The surface this antibody Fv covers is a patch of helices, loops and a short strand on the phosphorylated carbohydrates phosphatase from Streptococcus. All structures and binding effects here are predictions from scoring modelled interfaces, not measurements.

Target: MDTYDLPWNFDQTLEKVYELEARILARGVNLKKGAKNLLAFLEREGISIALATSSVESRARMILDSNGILSLFDHLVFAKDVKRSKPYPDIFLKACRDLNVLPENCLVLEDSEAGIEAAYRAGIPVICIPDLKIPAQSFLNKTEQVFQDLDAVRDYLECKKENQ

Starting Fv: VH: EVQLQQSGAEIVRSGASVKLSCAASGFTLANFYVHWVKQRPEQGLEWIGWIFPRSGVAAYAPKFQGKATMTADTSSNTAYLQLSRLTSEDTAVYFCNGYRYVPSGDLIDYWGQGTTLTVSS VL: DVLMTQTPLSLPVSLGDQASISCRSSQSLLLIDGDNWLEWYLQKPGQSPKLLIYKASNRFSGVPDRFSGSGSGTDFTLKISRVEAEDLGVYYCFQTFQSPLTFGGGTKLEIK

A model of the two together, with the target as the first chain:
């Protein structure tokens, strides 16, 4: 049987270190739907979480702290911490180095074309959760999955856990 | 064997709605973009949109916004195209296409056989 | 929207001839990764489209090596080095650079 399922097996999502763009978690100062539920799930599963965001450090910290989620992150990387911004892979690769993990053992959650490209160039699998607009097809073609919101991501991960 | 099997030909009255199906066998549809493509008699190909069945995320060409509704049922491995308020302009062959780039950078591309829709007055 | 313009609309050939089909996009399809998000399809009468070329120059699995794609940015070419009877039909370029995704108008390859 010659099935053309994906040759890359995405079965180990619960064993990866997650690298998150801050924009997928919050709009302005308020969290997006499903942000706390997803982060709580990842914490319960013992999954390490890093922030790798284009956002200004002081604002990102303030938003995460005021929403009670800053302490859930094991590491924070900001645009100022790297020489080249997204779409260059620098920010995601720095997060990998700081956590001493290989890029293939990480998973990026992103909403933007530049972020998708950065993860792709870093050799890190990426899931897209579009915000106000869906990224261009050429970028979506580089992602593993696309989900409408963070609750959908959590549901997908719970389904994979239950089938283990 | 990999196959996208589309539903049979339809003759439908003007003003009605129709729901066309595209059933995958030999592969998991949830991991593919499903594109829908329209071809009027003796005319070119028009892209309607795509849906990603695992999540239901979809994109539509502006011409088909409000005309077409794409859905999918991952448990039955089937995608659907609903067309509403049918007119003679909707008389066409409709193709489904399973479309996915794998991590190697290669493209996987499967086409259904097409469904002929005839809208009668 | 990205407008895709194919020329010629009709291309009469004799079997064994070289054929060349042009596709021009209203904006660049070249992504910063170096890939051009342009595909070529062949549709034979009564059949669904079949993929020939992806990313402008990569032959799809099972496609004969007489088919080749070239070009970058806004100008793309599909060449058939020795036309065979099975190559007759309508050729479409298709951009997957951004939504809405768009086909060219088609080029009919037919016997002279």
């Amino acid at each position: 049987m010659d099935t053309y399922d994906l040759p890359w097996n995405f079965d180990q999502t619960l064993e990866k270190v997650y690298e998150l763009e801050a924009r997928i978690l919050a709009r302005g100062v308020n969290l997006k739907k499903g942000a706390k539920n997803l982060l709580a799930f990842l914490e319960r599963e013992g999954i390490s979480i890093a922030l790798a965001t284009s956002s200004v450090e002081s604002r990102a910290r303030m938003i995460l702290d005021s929403n009670g989620i800053l302490s859930l992150f094991d590491h924070l990387v900001f645009a100022k911490d790297v020489k080249r911004s997204k779409p260059y892979p620098d920010i995601f690769l720095k997060a990998c180095r700081d956590l001493n993990v290989l890029p293939e053992n990480c998973l990026v959650l992103e909403d933007s074309e530049a972020g998708i490209e950065a993860a792709y160039r870093a050799g890190i699998p990426v899931i897209c959760i579009p915000d106000l607009k869906i990224p261009a097809q050429s970028f979506l073609n580089k992602t593993e999955q696309v989900f409408q919101d963070l609750d959908a991501v959590r549901d997908y991960l719970e389904c994979k856990k239950e089938n283990q | 064997e990999v196959q996208l099997q589309q539903s049979g030909a339809e003759i439908v009255r003007s003003g009605a709605s129709v729901k066309l199906s595209c059933a995958a066998s030999g592969f998991t549809l949830a991991n593919f973009y499903v594109h829908w493509v329209k071809q009027r008699p003796e005319q070119g190909l028009e892209w309607i949109g795509w849906i990603f069945p695992r999540s239901g995320v979809a994109a539509y060409a502006p011409k088909f916004q409000g005309k077409a509704t794409m859905t999918a049922d991952t448990s039955s491995n089937t995608a659907y195209l609903q067309l509403s308020r049918l007119t003679s302009e909707d008389t066409a062959v409709y193709f489904c296409n399973g479309y996915r780039y794998v991590p190697s950078g290669d493209l996987i591309d499967y086409w259904g056989q097409g469904t002929t829709l005839t809208v009668s007055s | 929207d990205v407008l895709m313009t194919q020329t010629p609309l009709s291309l009469p050939v004799s079997l064994g001839d070289q054929a060349s089909i042009s596709c021009r996009s209203s904006q660049s399809l070249l992504l910063i990764d170096g890939d051009n998000w342009l595909e070529w399809y062949l549709q034979k009468p009564g059949q669904s489209p079949k993929l020939l070329i992806y990313k402008a120059s990569n032959r799809f699995s099972g496609v004969p090596d007489r088919f080749s794609g070239s070009g970058s940015g806004t100008d793309f070419t599909l060449k058939i080095s020795r036309v065979e009877a099975e190559d007759l039909g309508v050729y479409y370029c298709f951009q997957t650079f951004q939504s809405p995704l768009t086909f060219g108008g088609g080029t009919k390859l037919e016997i002279k």

H: and L: mark the binder's heavy and light chains, and unprefixed residues are the target's. Numbering is sequential along each chain. At the start, the heavy chain covers the Q145–F147 strand and the light chain covers the helix around S138. Each variant is compared with the reference, meaning the best design so far.

H:V102→F versus the starting reference: a large predicted advantage to the reference. The valine in CDR-H3 rests against P7, whereas the phenylalanine variant cannot be placed reliably. The ring may be hard to accommodate in this version of the interface.

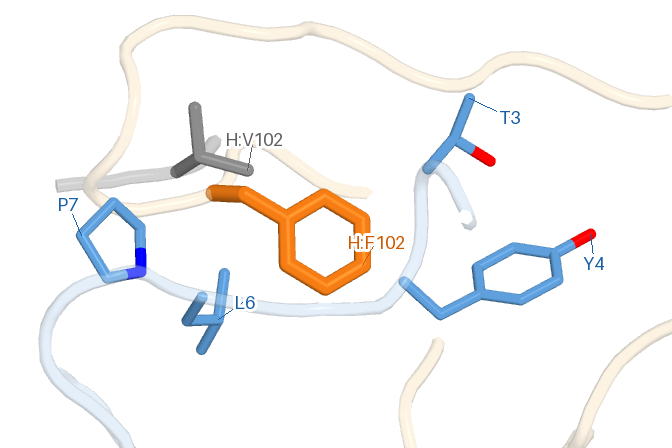
H:V102→F near Y4, L6 and P7, with the old side chain gray, the new one orange and target residues blue. Here and below, any dashes link polar atoms that lie close in one sampled model; the text follows the consensus of the predictions, so the two can differ.

Let's talk about H:R54→F. It is predicted to hurt binding badly. This CDR-H2 arginine hydrogen-bonds to Q145 and lies against F147 and Y156. Phenylalanine cannot make that bond, which may matter in this background, though there is no dependable model to check.

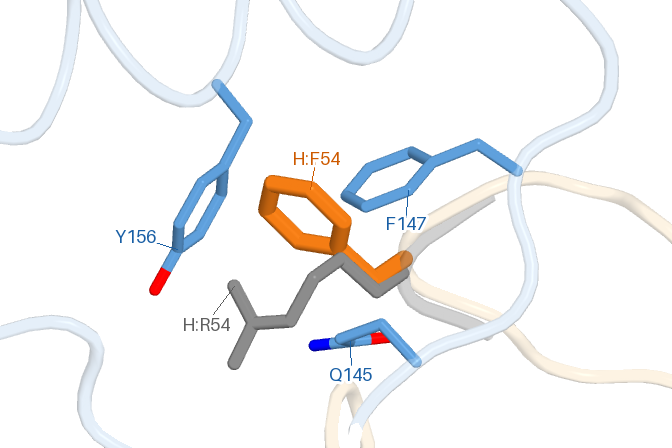
H:R54→F beside Q145, F147 and Y156.

The computed effect of H:Y33→T is strongly negative. The CDR-H1 tyrosine contacts V146, and threonine is probably too short to fill the same space. The variant's own contacts are uncertain.

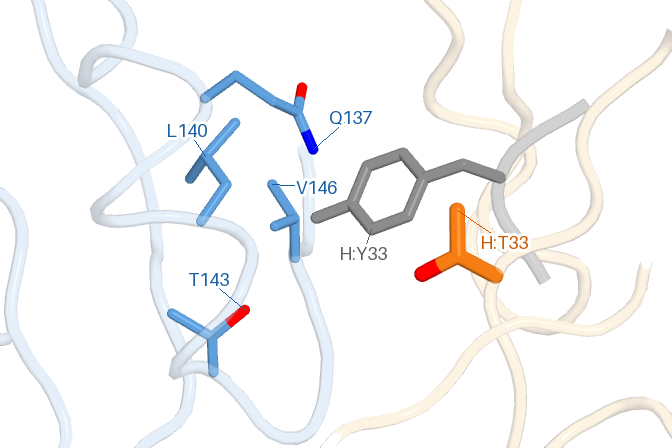
H:Y33→T with Q137, L140, T143 and V146.

With H:W50→Y/H:Y99→L/H:Y101→D, expected affinity falls sharply. In the reference, H:W50 covers I134, Q137 and L140 and hydrogen-bonds to Q137, while H:Y101 leans on N141 and H:Y99 grazes it. Shrinking one aromatic and removing two plausibly costs too much contact surface, but no clear pose emerges and the blame cannot be divided.

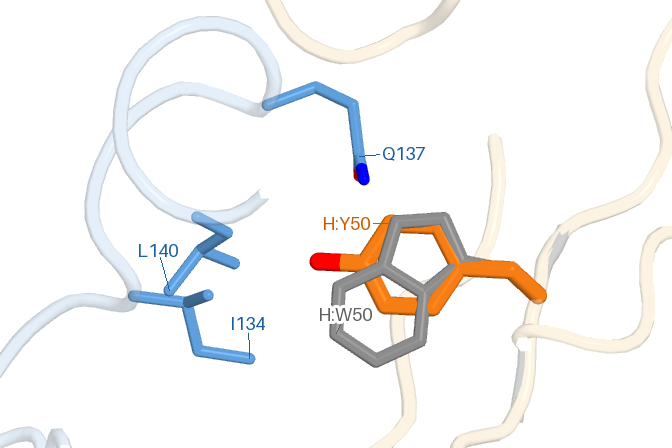
H:W50→Y overlaid on the earlier pose, near I134, Q137 and L140.

In the modelled complex, H:R54→K/H:I108→L is an affinity-reducing change. Lysine keeps the charge but lacks arginine's flat guanidinium group, which may fit better against F147 and Y156. H:I108 has no stable target contact, yet could influence the shape of CDR-H3. With the pose unresolved, either swap could be responsible.

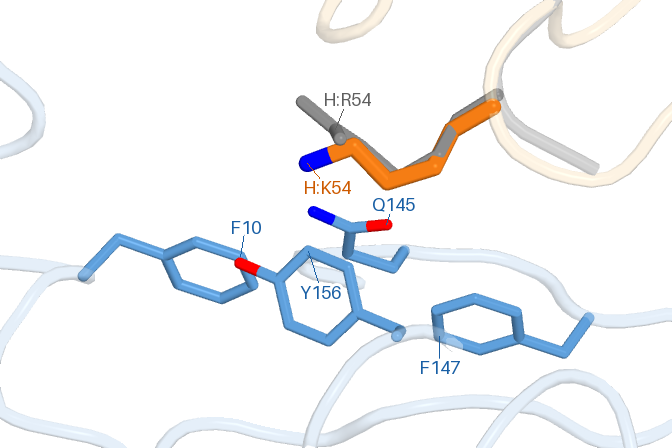
H:R54→K with F10, Q145, F147 and Y156.

Computing H:Y101→L/L:W37→L against the reference gives a very negative result. Both original rings contact N141, and L:W37 also covers S138. Leucines may be poor substitutes for flat rings against these polar helix residues, although the model cannot say where they end up.

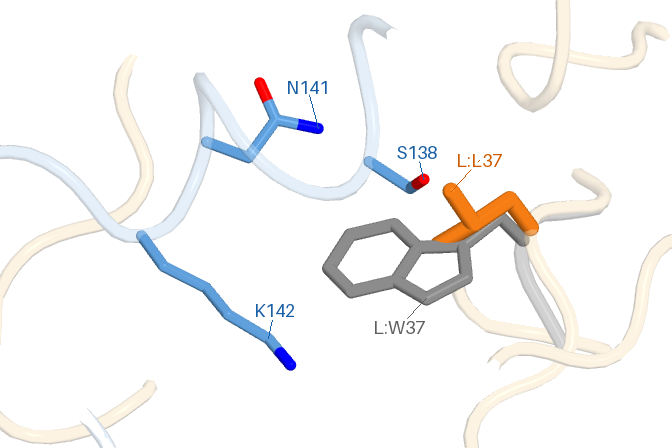
L:W37→L overlaid on the earlier pose, near S138, N141 and K142.

L:I32→P/L:W37→Y/L:S99→N versus the reference: predicted advantage to the variant. In CDR-L1, proline only brushes E117 and R121, where isoleucine sat against P87 and E117. Tyrosine keeps tryptophan's S138 contact but drops N141. In CDR-L3, asparagine skims I134 through Q137, where serine had no consistent partner. These light contacts do not clearly explain the gain or single out a swap. All three carry forward.

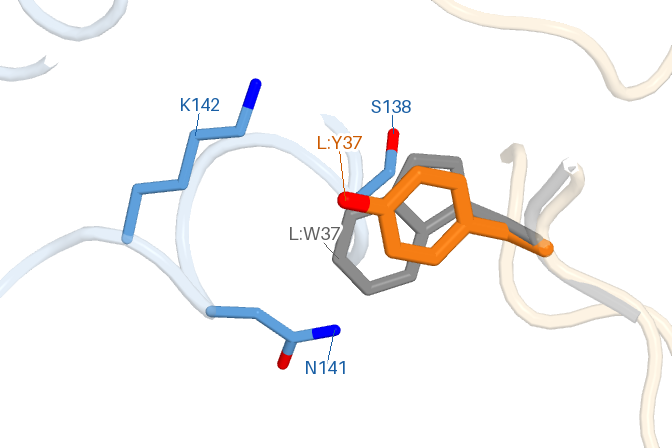
L:W37→Y beside S138, N141 and K142.

Now take H:S55→N/L:Y37→F. It hurts modelled binding considerably. H:S55 touches F147 and hydrogen-bonds to the V146 backbone, while its own backbone bonds to Q148. Asparagine may not reproduce that geometry, and phenylalanine removes the hydroxyl from the ring next to S138. No trustworthy pose is available to distinguish these possibilities.

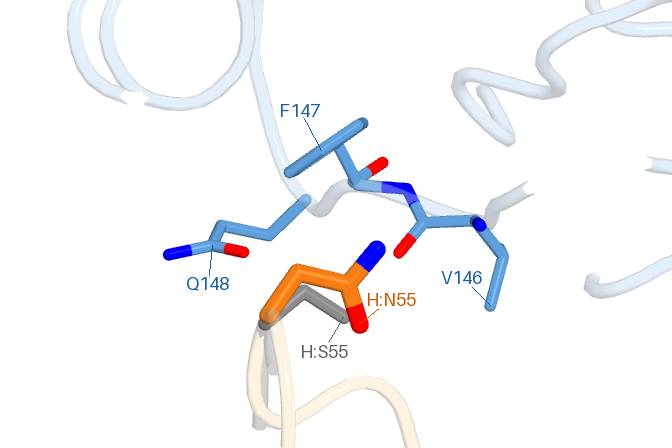
H:S55→N overlaid on the earlier pose, near V146, F147 and Q148.

The predicted effect of H:R54→D is heavily negative. Aspartate reverses the charge and probably lacks the reach and surface to cover Q145, F147 and Y156 as arginine does. The variant has no well-defined placement.

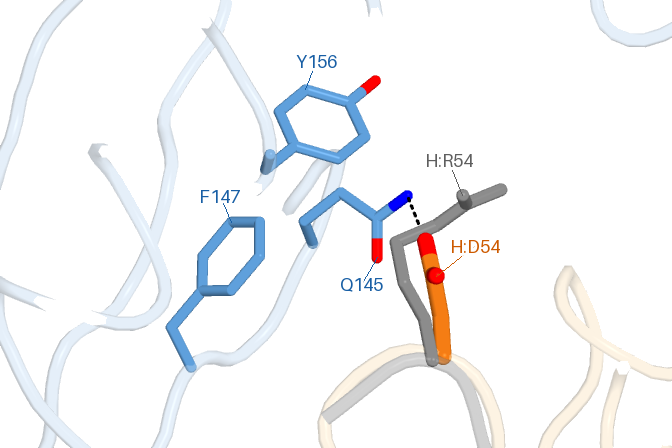
H:R54→D with Q145, F147 and Y156.

For H:L107→G/L:S61→Y, computed affinity drops steeply. Neither original residue, in CDR-H3 and CDR-L2 respectively, contacts the target consistently, and the new pose is uncertain, so contacts do not explain this. Glycine might make its loop too flexible.

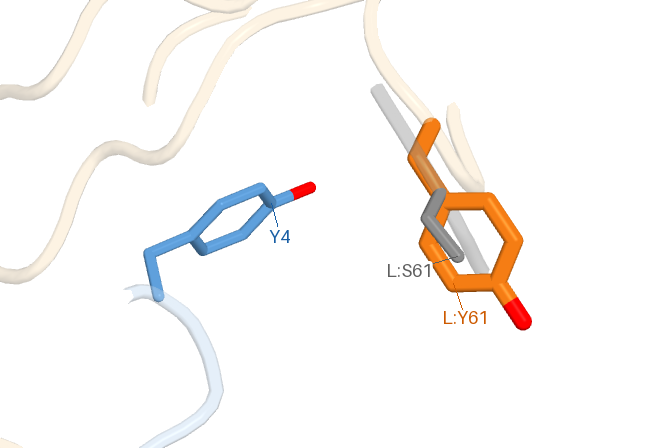
L:S61→Y with the target's Y4.

L:T96→I is predicted to be an affinity-enhancing change. This CDR-L3 position keeps its backbone-to-backbone hydrogen bond with S138, adds another backbone-mediated bond to it, and now packs against Q137 and S138. The heavy chain adjusts too: Q137 trades its contacts with H:W50 for a hydrogen bond to H:H35, H:Y33 gains Q137 and L140, and H:F32 loses L6. The larger, nonpolar side chain seems to seat the helix better between the two chains. This becomes the reference.

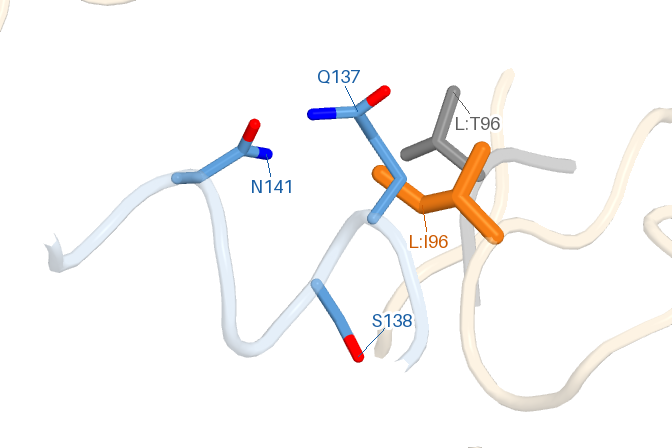
L:T96→I beside Q137, S138 and N141.

Computing L:F97→T against that reference gives a positive result for binding. The position loses its backbone hydrogen bond to S138, and threonine only grazes A136, S138 and F139. However, L:P32 now presses on E117, while L:D33 makes a backbone hydrogen bond to E117 and contacts Y120. Removing the bulky ring may let CDR-L1 settle closer. The swap is kept.

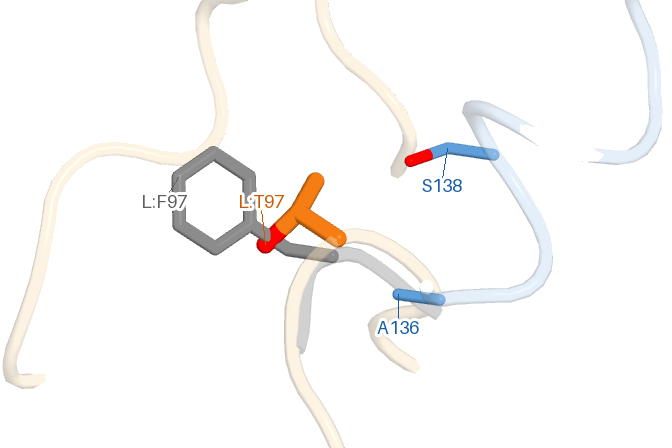
L:F97→T near A136 and S138.

H:R54→F versus the updated reference: a predicted tie. Phenylalanine covers Q145, F147 and Y156 as arginine does, without the Q145 hydrogen bond. H:V57 also loses F147, and H:R100 loses its bond to the E144 backbone. A swap that was very costly in the starting design is now tolerated, suggesting that packing can suffice once the rest of the interface has changed. The reference stays.

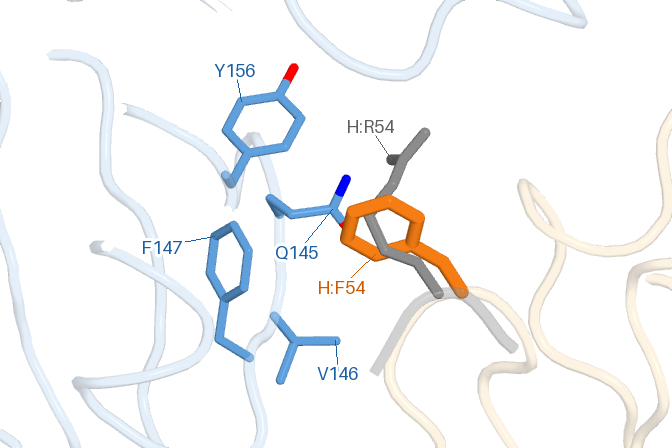
H:R54→F with Q145, V146, F147 and Y156.

Consider H:F52→V/H:S55→Y/L:Q98→A. It leaves predicted binding about the same. Valine barely reaches Q145 and V146, which phenylalanine covered. Tyrosine exchanges the hydrogen bonds at H:S55 for packing against Q145, F147 and A152, and the light-chain position still just brushes A136. Elsewhere, H:R54 lets go of Q145 and F147, while H:N31 bonds to Q145 and L:Y37 reaches K142. Gains and losses apparently cancel, and none of these swaps is kept.

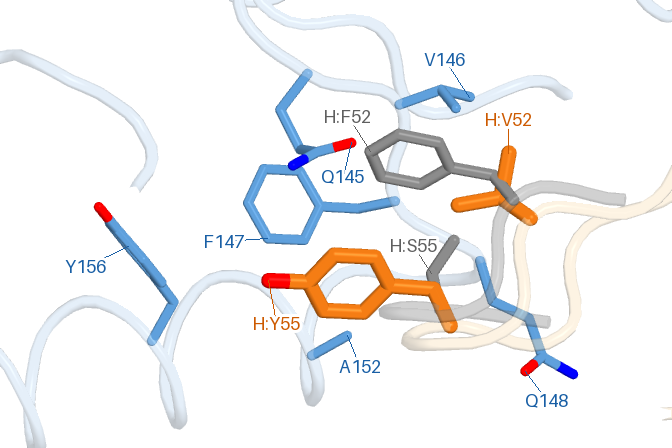
H:S55→Y and H:F52→V near Q145, V146, F147 and A152.

The modelled effect of H:R54→F/H:V102→F is positive. H:F54 lies against Q145 and F147, giving up arginine's hydrogen bond and Y156 contact. H:F102 lightly touches N141, where valine contacted L6. New packing joins H:N31 to P7, H:P103 to T143 and L:Y37 to K142, while H:Y33 loses V146 and H:V57 loses F147. Since H:R54→F alone ties on this same reference, adding H:V102→F appears to tip the balance, perhaps by repositioning CDR-H3. Whether it would help alone here is untested. Both swaps carry forward.

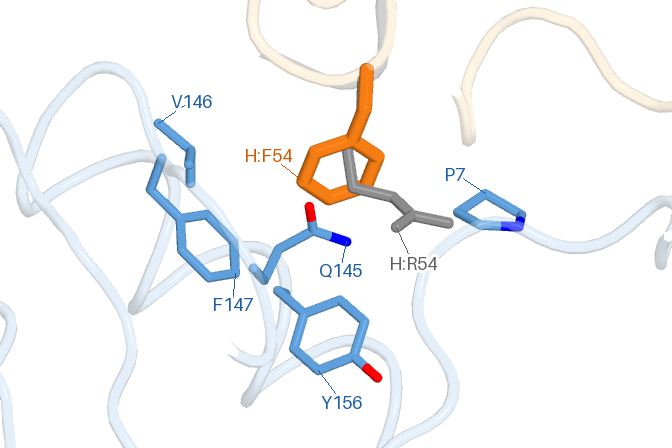
H:R54→F with P7, Q145, V146, F147 and Y156.

With H:A59→I, expected affinity is roughly maintained. Both side chains contact I134, so the extra bulk finds no new partner. H:T28 gains Y4, but packing between H:H35 and Q137 and between H:P103 and T143 is lost. Alanine stays.

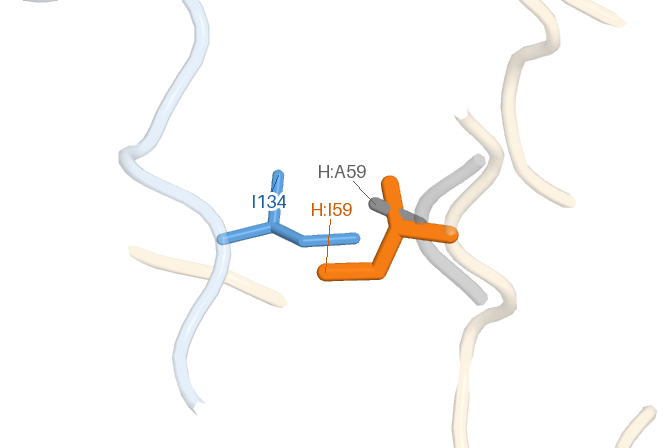
H:A59→I beside I134.

The best design overall carries H:R54→F/H:V102→F/L:I32→P/L:W37→Y/L:T96→I/L:F97→T/L:S99→N. It is predicted to bind far better than the start, and its interface is modelled with confidence.

Final Fv: VH: EVQLQQSGAEIVRSGASVKLSCAASGFTLANFYVHWVKQRPEQGLEWIGWIFPFSGVAAYAPKFQGKATMTADTSSNTAYLQLSRLTSEDTAVYFCNGYRYFPSGDLIDYWGQGTTLTVSS VL: DVLMTQTPLSLPVSLGDQASISCRSSQSLLLPDGDNYLEWYLQKPGQSPKLLIYKASNRFSGVPDRFSGSGSGTDFTLKISRVEAEDLGVYYCFQITQNPLTFGGGTKLEIK

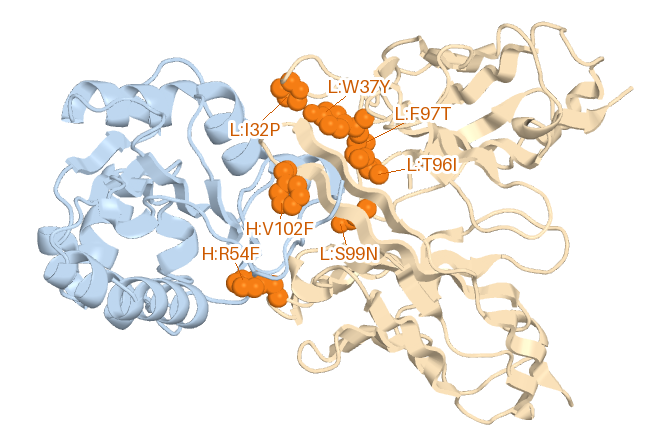
The final complex, with the target pale blue, the binder pale orange and side chains that differ from the start as orange spheres.

So what does this target want? The predictions favor a close fit around the Q137–K142 helix. Isoleucine at L:96 packs against Q137 and S138 while its backbone holds S138, and H:H35 hydrogen-bonds to Q137. Aromatics at H:33, H:50, H:99, H:101 and L:37 surround the helix. Threonine is preferred to phenylalanine at L:97, apparently helping L:P32 and L:D33 meet E117 and Y120, and L:D33 also forms a salt bridge with K142.

Along the Q145–F147 strand, the favored arrangement is a ring at H:52, serine at H:55 bonding to the V146 backbone, and a large side chain with a flat face at H:54. Arginine serves there, as does phenylalanine with the revised light chain, best alongside H:F102. A variant with valine at H:52 and tyrosine at H:55 only breaks even.

The predictions argue against aspartate at H:54, threonine at H:33 and stripping several rings from around the helix at once. They also caution against writing off a swap too early: the two phenylalanines that each do badly in the starting design improve computed binding when combined with the revised light chain.